# A nanobody against a PemK/MazF family toxin

The target is a PemK/MazF family toxin from Micrococcales, part of a type II toxin-antitoxin system. Its site combines strand residues, including tryptophan and proline, with loops that offer exposed backbone and charged side chains. The binder is a 122-residue nanobody.

Target sequence: MTTMPDPQPGELWWAYLDPAVGCEQGGRRPIVVISSRRYLKTVDTLLISVPVTSVDRGWPNHVPLTGQSDVVGWAVTEQPRVLSRDRLSTPAGQVSTECLKLIRQWVHESVSD

Starting nanobody: QVQLQESGGGSVQAGGSLTLSCAASGYTSSILSVGWFRQAPGKENEGVAAISIGTGGTTYADSVKGRFTISRDNAKDTVYLRMNSLKPEDTAIYYCASAVDDGSGINWFDYWGQGTQVTVSS

Co-folded model of the target and the binder:
Amino acid sequence: MTTMPDPQPGELWWAYLDPAVGCEQGGRRPIVVISSRRYLKTVDTLLISVPVTSVDRGWPNHVPLTGQSDVVGWAVTEQPRVLSRDRLSTPAGQVSTECLKLIRQWVHESVSD
Amino acid sequence: QVQLQESGGGSVQAGGSLTLSCAASGYTSSILSVGWFRQAPGKENEGVAAISIGTGGTTYADSVKGRFTISRDNAKDTVYLRMNSLKPEDTAIYYCASAVDDGSGINWFDYWGQGTQVTVSS
């Protein structure tokens, strides 16, 4: 039977996103897991993520990825997205603690007064 | 309809330098960014460096920061990866890849070259 992925906060994963997004070999794109450990433990079928772009647009809320990552790019923090865990393909490393904190700070700015 | 061709691979001793080139052809005006990736034997493909055409912004994997530099020759549709202080663990097939304007606003590397071998001996 299919083993569901067990993503952790700050991990990078290759994920299958909507077909409207351009794709190579099945449409995989990198995402950063921003869900807390508590969320991931409680909600075992979903995760909250931000997508990664390979294009630097010079915007302060597009956070360059740092850490032990196989992915080079920028986290698009204004476009957080809930994904089913079955969209995750393979792990691609982990962003640094500082990088995750900055990504979450920008997302928090979008959802809190 | 973007084609990429790498060149400049080869064998060097540890501590040495190489410069890889990635020449683009076809609809090169659609290219938004170019990146270098590598795959060592028995390992997953990993990103090495990327450059955004519009801003010139660069990003690097932590394992190559301070040793590798990505740059672009605007006149030639060519992107370079200058690799200094090479180590045996840099041994890999190196690929360039491009992300093109597809209207989505979130772009990833969909067009890939054939790869060039870099071998670093101790």

Every structure and outcome here is computed, not measured. Numbering runs sequentially along each chain and follows no antibody scheme. Each mutant is built on the running best and compared with it.

## CDR2 and the Asp56 loop

What does S52A do? The binder's Ser52 rests against the target's Asp56 and hydrogen-bonds to its backbone.

Prediction: Affinity is about the same, and the starting design stays. Alanine still touches Asp56 but loses the hydrogen bond, and CDR3 loses contacts with the target's Gln79 and Arg57. The hydroxyl appears dispensable.

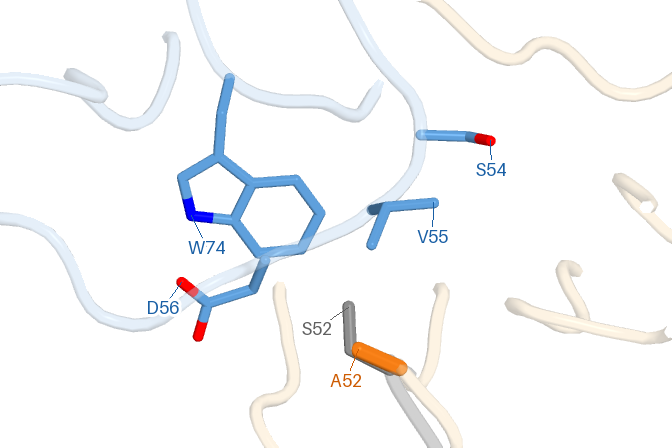
S52A beside the target's Val55 and Asp56, with the old side chain gray, the new one orange and target residues blue. These views use one predicted model apiece and draw its polar contacts as dashes; only those that persist from model to model count as bonds in the text.

How about T58M? The binder's Thr58 has no lasting contact with the toxin.

Prediction: The two designs are roughly level by the score, so nothing is adopted. Methionine finds no steady partner either, which probably explains the indifference.

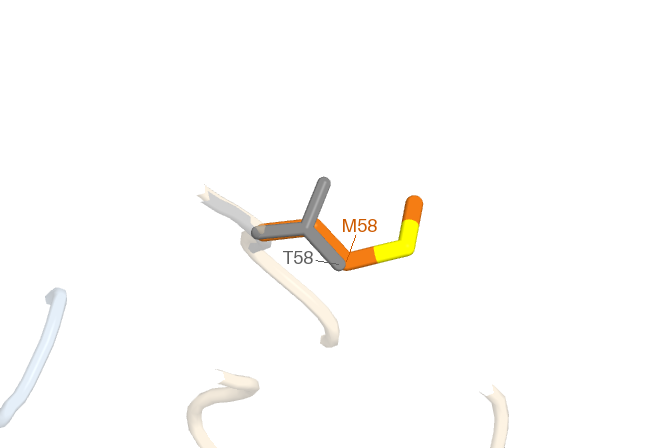
T58M, with no target residue near enough to draw.

## CDR3 and the surface around Ser54

Next, what comes of F109L? The binder's Phe109 lies against the target's Ser54.

Prediction: The mutant is inferior by the score and is dropped. It has no reliable docked arrangement. Leucine is hydrophobic but lacks the flat ring, which may help support CDR3.

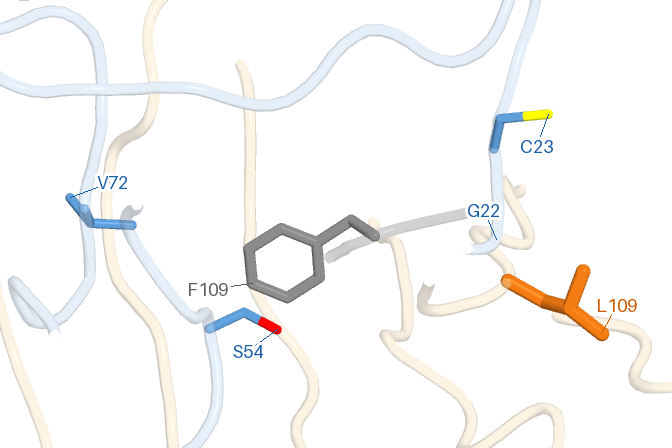
F109L laid onto the earlier pose, near the target's Cys23, Ser54 and Val72.

And F109H, which puts a different ring in place of the one touching Ser54?

Prediction: Expected affinity is lower, and the placement is uncertain. Histidine is smaller and more polar, so this position seems to need both a ring and hydrophobic character. Phe109 stays.

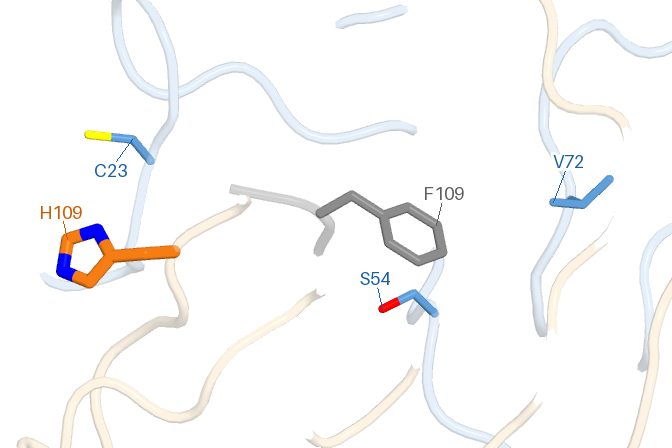
F109H laid onto the earlier pose, near the target's Cys23, Ser54 and Val72.

What happens with I106V? The binder's Ile106 touches the target's Pro51 and Gln79.

Prediction: Computed affinity is far higher, making this the running best. Valine fits against Pro51, Thr53 and Val76, and its backbone hydrogen-bonds to the target's Arg29. Shedding one carbon may let the loop settle more snugly onto these strands.

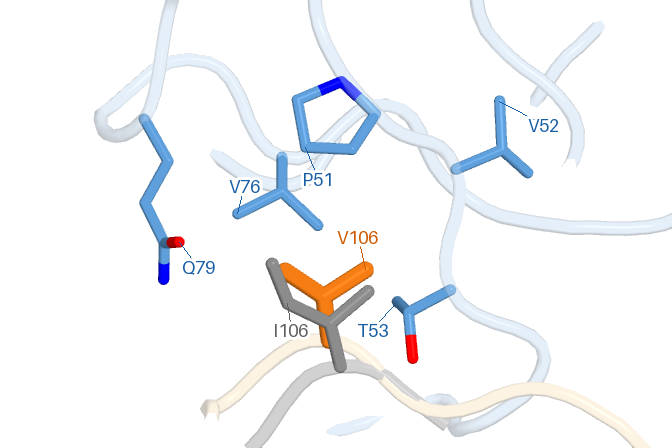
I106V among the target's Pro51, Thr53, Val76 and Gln79.

What does N107L change? The binder's Asn107 makes backbone hydrogen bonds to the target's Thr53 and Ser54, touches Val55 and hydrogen-bonds to Arg57.

Prediction: It is inferior by the score, so Asn107 remains. Leucine keeps the backbone bonds and the Val55 contact, but the Arg57 bond goes, as does the bond from the binder's Val106 to Arg29. A compact polar side chain may hold this loop in shape better.

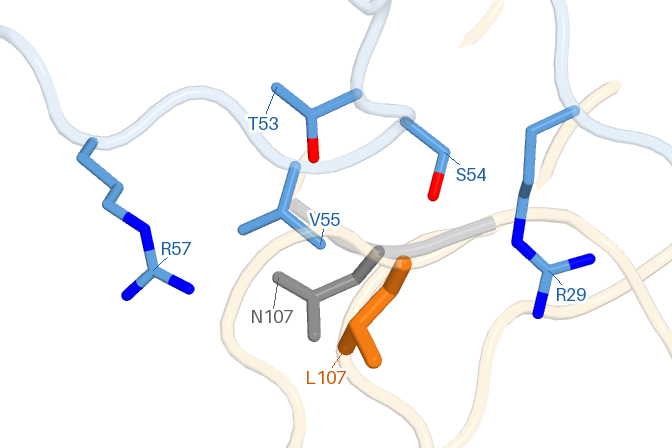
N107L with the target's Arg29, Thr53, Ser54, Val55 and Arg57.

Where does S104R lead? The binder's Ser104 hydrogen-bonds through its backbone to the target's Gln79.

Prediction: Modelled affinity falls, and the mutation is left behind. Arginine finds no steady partner and the nanobody shifts. Its framework Asp62 reaches the target's Thr66 and Gly67, while contacts with Pro51, Ser54 and Arg57 are lost. A long, positive side chain may sit awkwardly near this arginine-bearing surface.

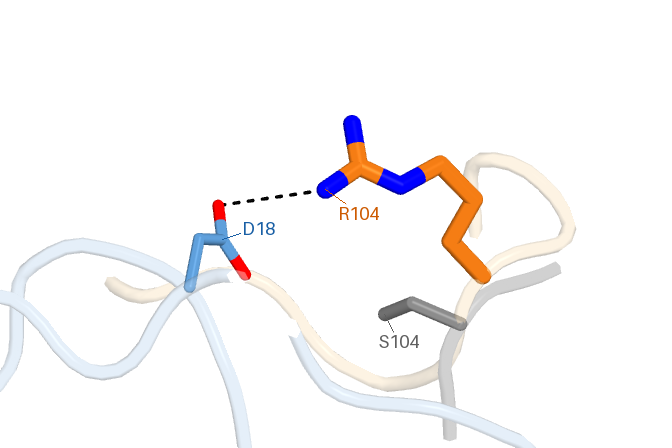
S104R near the target's Asp18, with the old binder laid onto the new pose.

What is the effect of W108L? The binder's Trp108 spreads across the target's Trp14, Arg29, Pro30, Thr53, Ser54 and Val71.

Prediction: The mutant is far inferior by the score and is discarded. No dependable pose emerges. Leucine probably cannot cover a patch suited to a broad aromatic face.

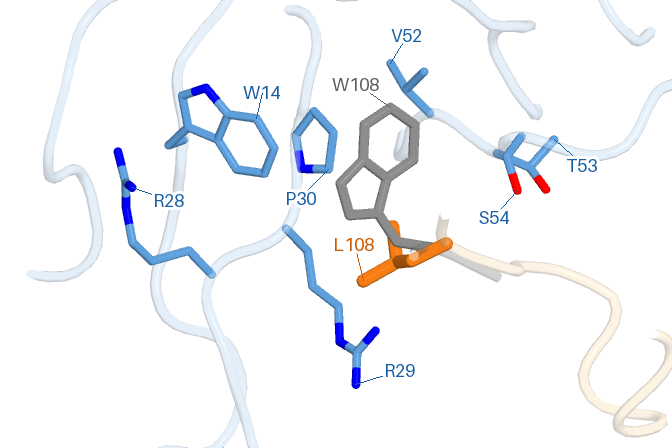
W108L near the target's Trp14, Arg29, Pro30 and Thr53.

How does W108H fare on that same patch?

Prediction: Affinity is predicted to be much lower, so tryptophan stays. Histidine touches and hydrogen-bonds to Arg29 but gives up the rest of the patch, and the binder's Ser33 loses a hydrogen bond to Ser54. This small, polar ring likely covers too little.

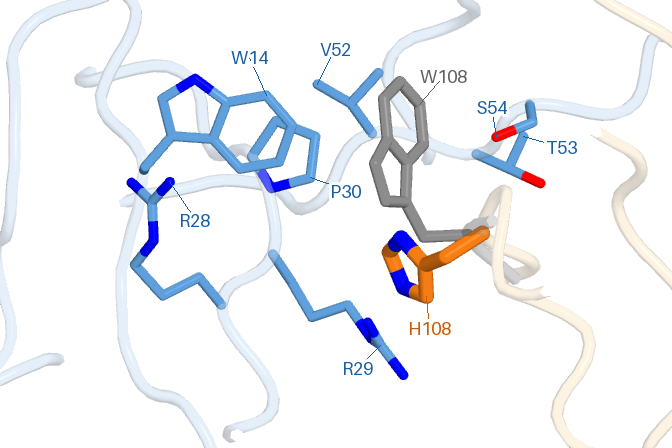
W108H near the target's Trp14, Arg29, Pro30 and Thr53.

What about D110Y? The binder's Asp110 forms a salt bridge with the target's Arg29.

Prediction: Superior by the score, it becomes the running best alongside Val106. Tyrosine leans on the target's Glu24. The binder's Trp108 also gains contact with Val52, and its Asp62 hydrogen-bonds to the backbone of Gly67. Exposed salt bridges often contribute little in water, so the new packing may outweigh the loss.

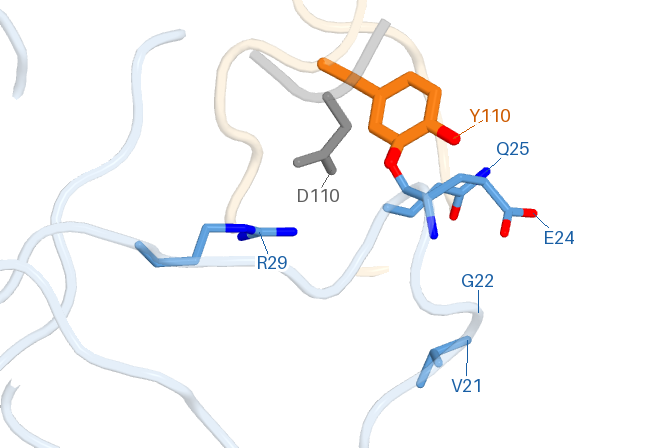
D110Y beside the target's Glu24, Gln25 and Arg29.

What follows from N107R? The binder's Asn107 is bonded to the target's Thr53, Ser54 and Arg57 and touches Val55.

Prediction: A steep drop in computed affinity rules it out, and the pose cannot be trusted. Arginine may be too long for the space, and it brings positive charge near the target's Arg29 and Arg57.

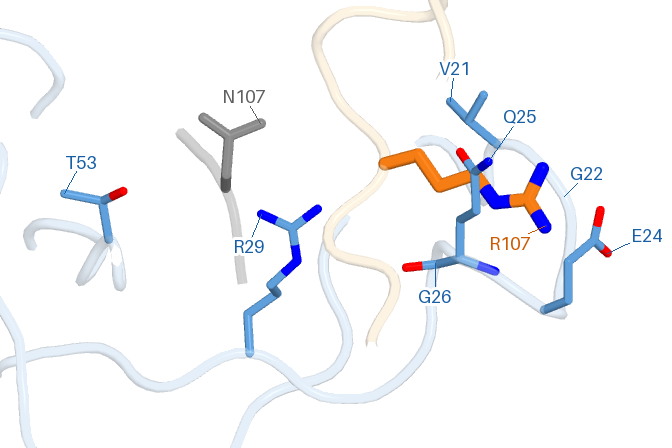
N107R laid onto the earlier pose, near the target's Gln25, Arg29 and Thr53.

## CDR2 and the base of CDR3

What does S52Y do where the binder's serine touches and hydrogen-bonds to the target's Asp56?

Prediction: It is much inferior by the score and is set aside, with no convincing placement. Since alanine is tolerated here, the likely trouble is tyrosine's bulk against the target's loop.

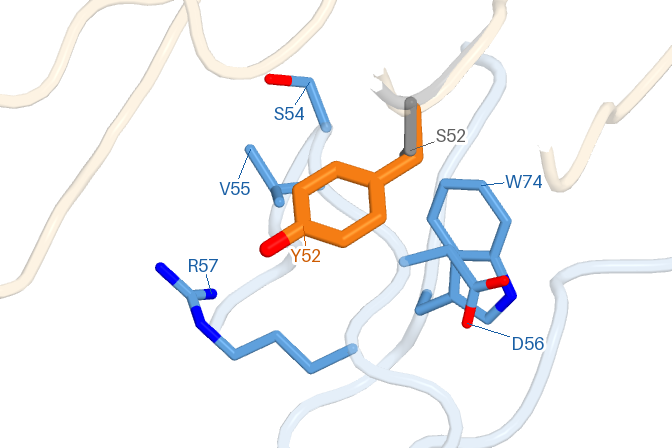
S52Y laid onto the earlier pose, near the target's Val55, Asp56, Arg57 and Trp74.

And A99H? The binder's Ala99 only grazes the target's Ser54 and Val55.

Prediction: Expected affinity is far lower, so Ala99 stays. The model finds no reliable pose. Light contact need not mean spare room, and histidine may crowd either the target or the base of CDR3.

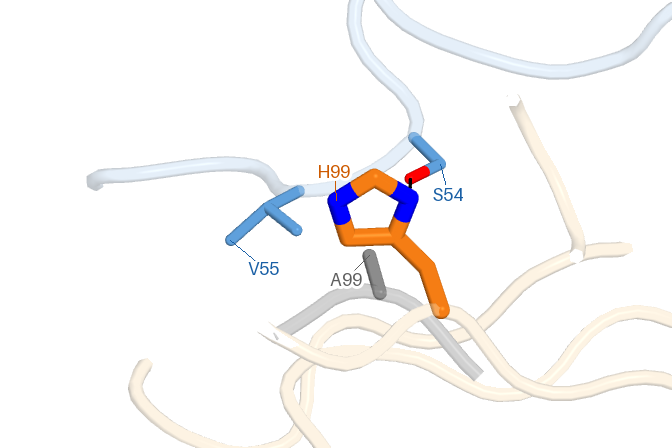
A99H beside the target's Ser54 and Val55.

## CDR3 and the target's strands

How does V106D play out? The binder's Val106 nestles against the target's Pro51 and Val76, with its backbone bonded to Arg29.

Prediction: The score puts it far below the running best, and valine remains. Aspartate leaves those partners and just brushes the target's Arg28. Although the binder gains contacts with Thr66 and Val72, its Asp102 loses a salt bridge to Arg29 and its Ser33 leaves Val55. A charge is probably costly on this hydrophobic patch.

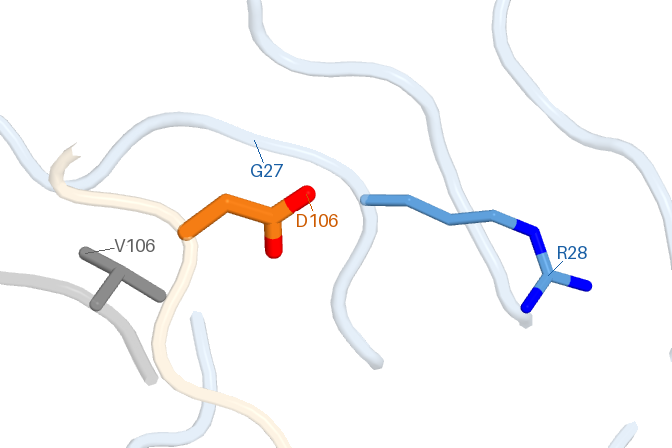
V106D near the target's Gly27 and Arg28, with the old binder laid onto the new pose.

What comes of W108Y? The binder's Trp108 now covers the target's Trp14, Arg29, Pro30, Val52, Thr53, Ser54 and Val71.

Prediction: Modelled affinity is higher, and Tyr108 joins the running best. Tyrosine gives up Arg29 and Val71 but keeps the rest and hydrogen-bonds to the backbone of Val72, while the binder's Asn107 loses contact with Val55. Unlike leucine or histidine, it seems to offer enough aromatic surface, along with a well-placed hydroxyl.

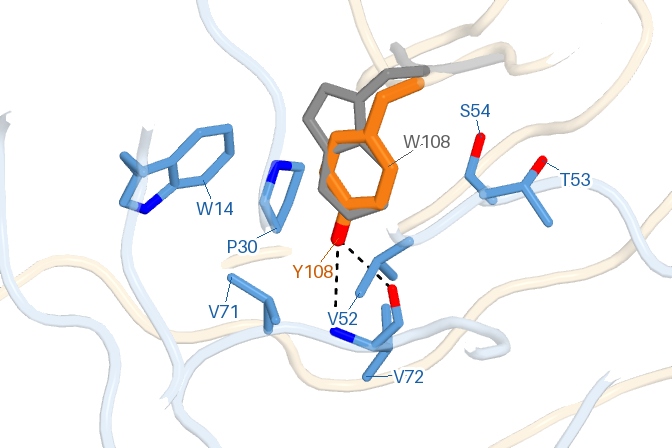
W108Y among the target's Trp14, Pro30, Val52, Thr53 and Val72.

What does N107L do in this setting? The binder's Asn107 now holds the target's Thr53 and Ser54 through backbone hydrogen bonds alone.

Prediction: It is far inferior by the score, and asparagine is kept. Leucine preserves those bonds and adds contact with Val55, so the contacts do not explain the drop. There is no Arg57 bond to lose this time, which suggests asparagine's role lies in shaping the loop.

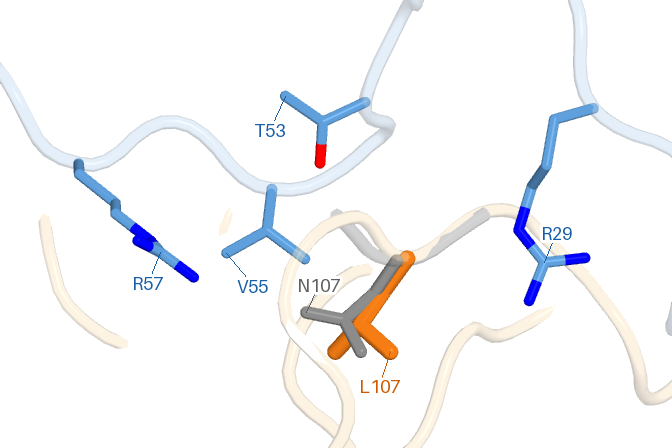
N107L with the target's Arg29, Thr53, Val55 and Arg57.

What about S104H? The binder's Ser104 now only skims the target's Arg29.

Prediction: Computed affinity is essentially unchanged, and Ser104 stays. Histidine has no lasting target contact, and the framework's Glu46 stops touching the target's Asp70. Shorter than arginine and mostly neutral, it may disturb the loop less.

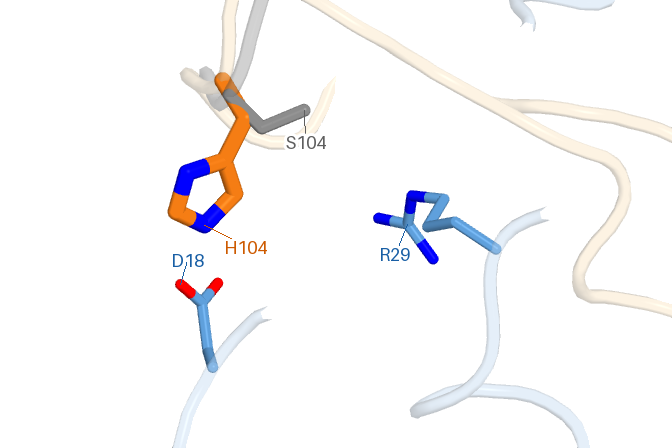
S104H near the target's Asp18 and Arg29.

## The whole interface

The overall best carries I106V, W108Y and D110Y. It is far superior to the start by the score, and its interface is predicted with confidence.

Final nanobody: QVQLQESGGGSVQAGGSLTLSCAASGYTSSILSVGWFRQAPGKENEGVAAISIGTGGTTYADSVKGRFTISRDNAKDTVYLRMNSLKPEDTAIYYCASAVDDGSGVNYFYYWGQGTQVTVSS

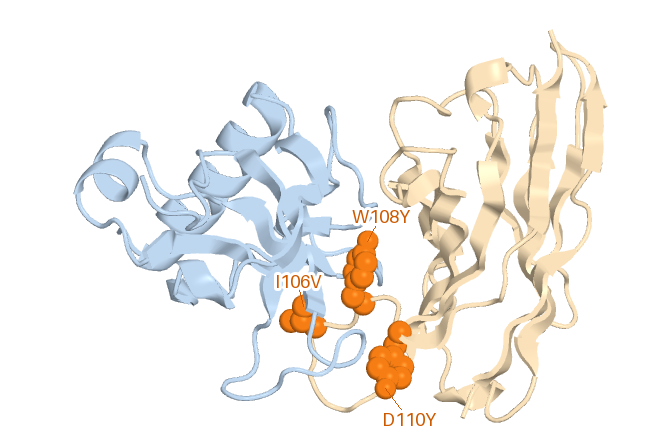
The final complex, with the target pale blue, the binder pale orange and the changed side chains as orange spheres.

The predictions favor a binder whose CDR3 carries the interface. Position 106 wants a compact hydrophobic side chain, with valine the best tried, against the target's Pro51 and Thr53. Asparagine at 107 is preferred while its backbone bonds to Thr53 and Ser54. Tyrosine at 108 covers the target's Trp14 and Pro30 and reaches the backbone of Val72. Phenylalanine suits 109, and tyrosine suits 110, where it ends up against the target's Gln25.

Around that core, the binder's Leu32 and Ser33 meet the target's Val55, Ser52 and Thr55 hold Asp56, Gly47 bonds to the backbone of Asp70, and Asp102 pairs with Arg29. Of these, only position 52 is tested.

The predictions argue against bulk at binder positions 52 and 99, aspartate at 106, arginine at 104 or 107, and leucine at 107. They also disfavor leucine or histidine at 108 and 109, where this target appears to want a larger aromatic ring.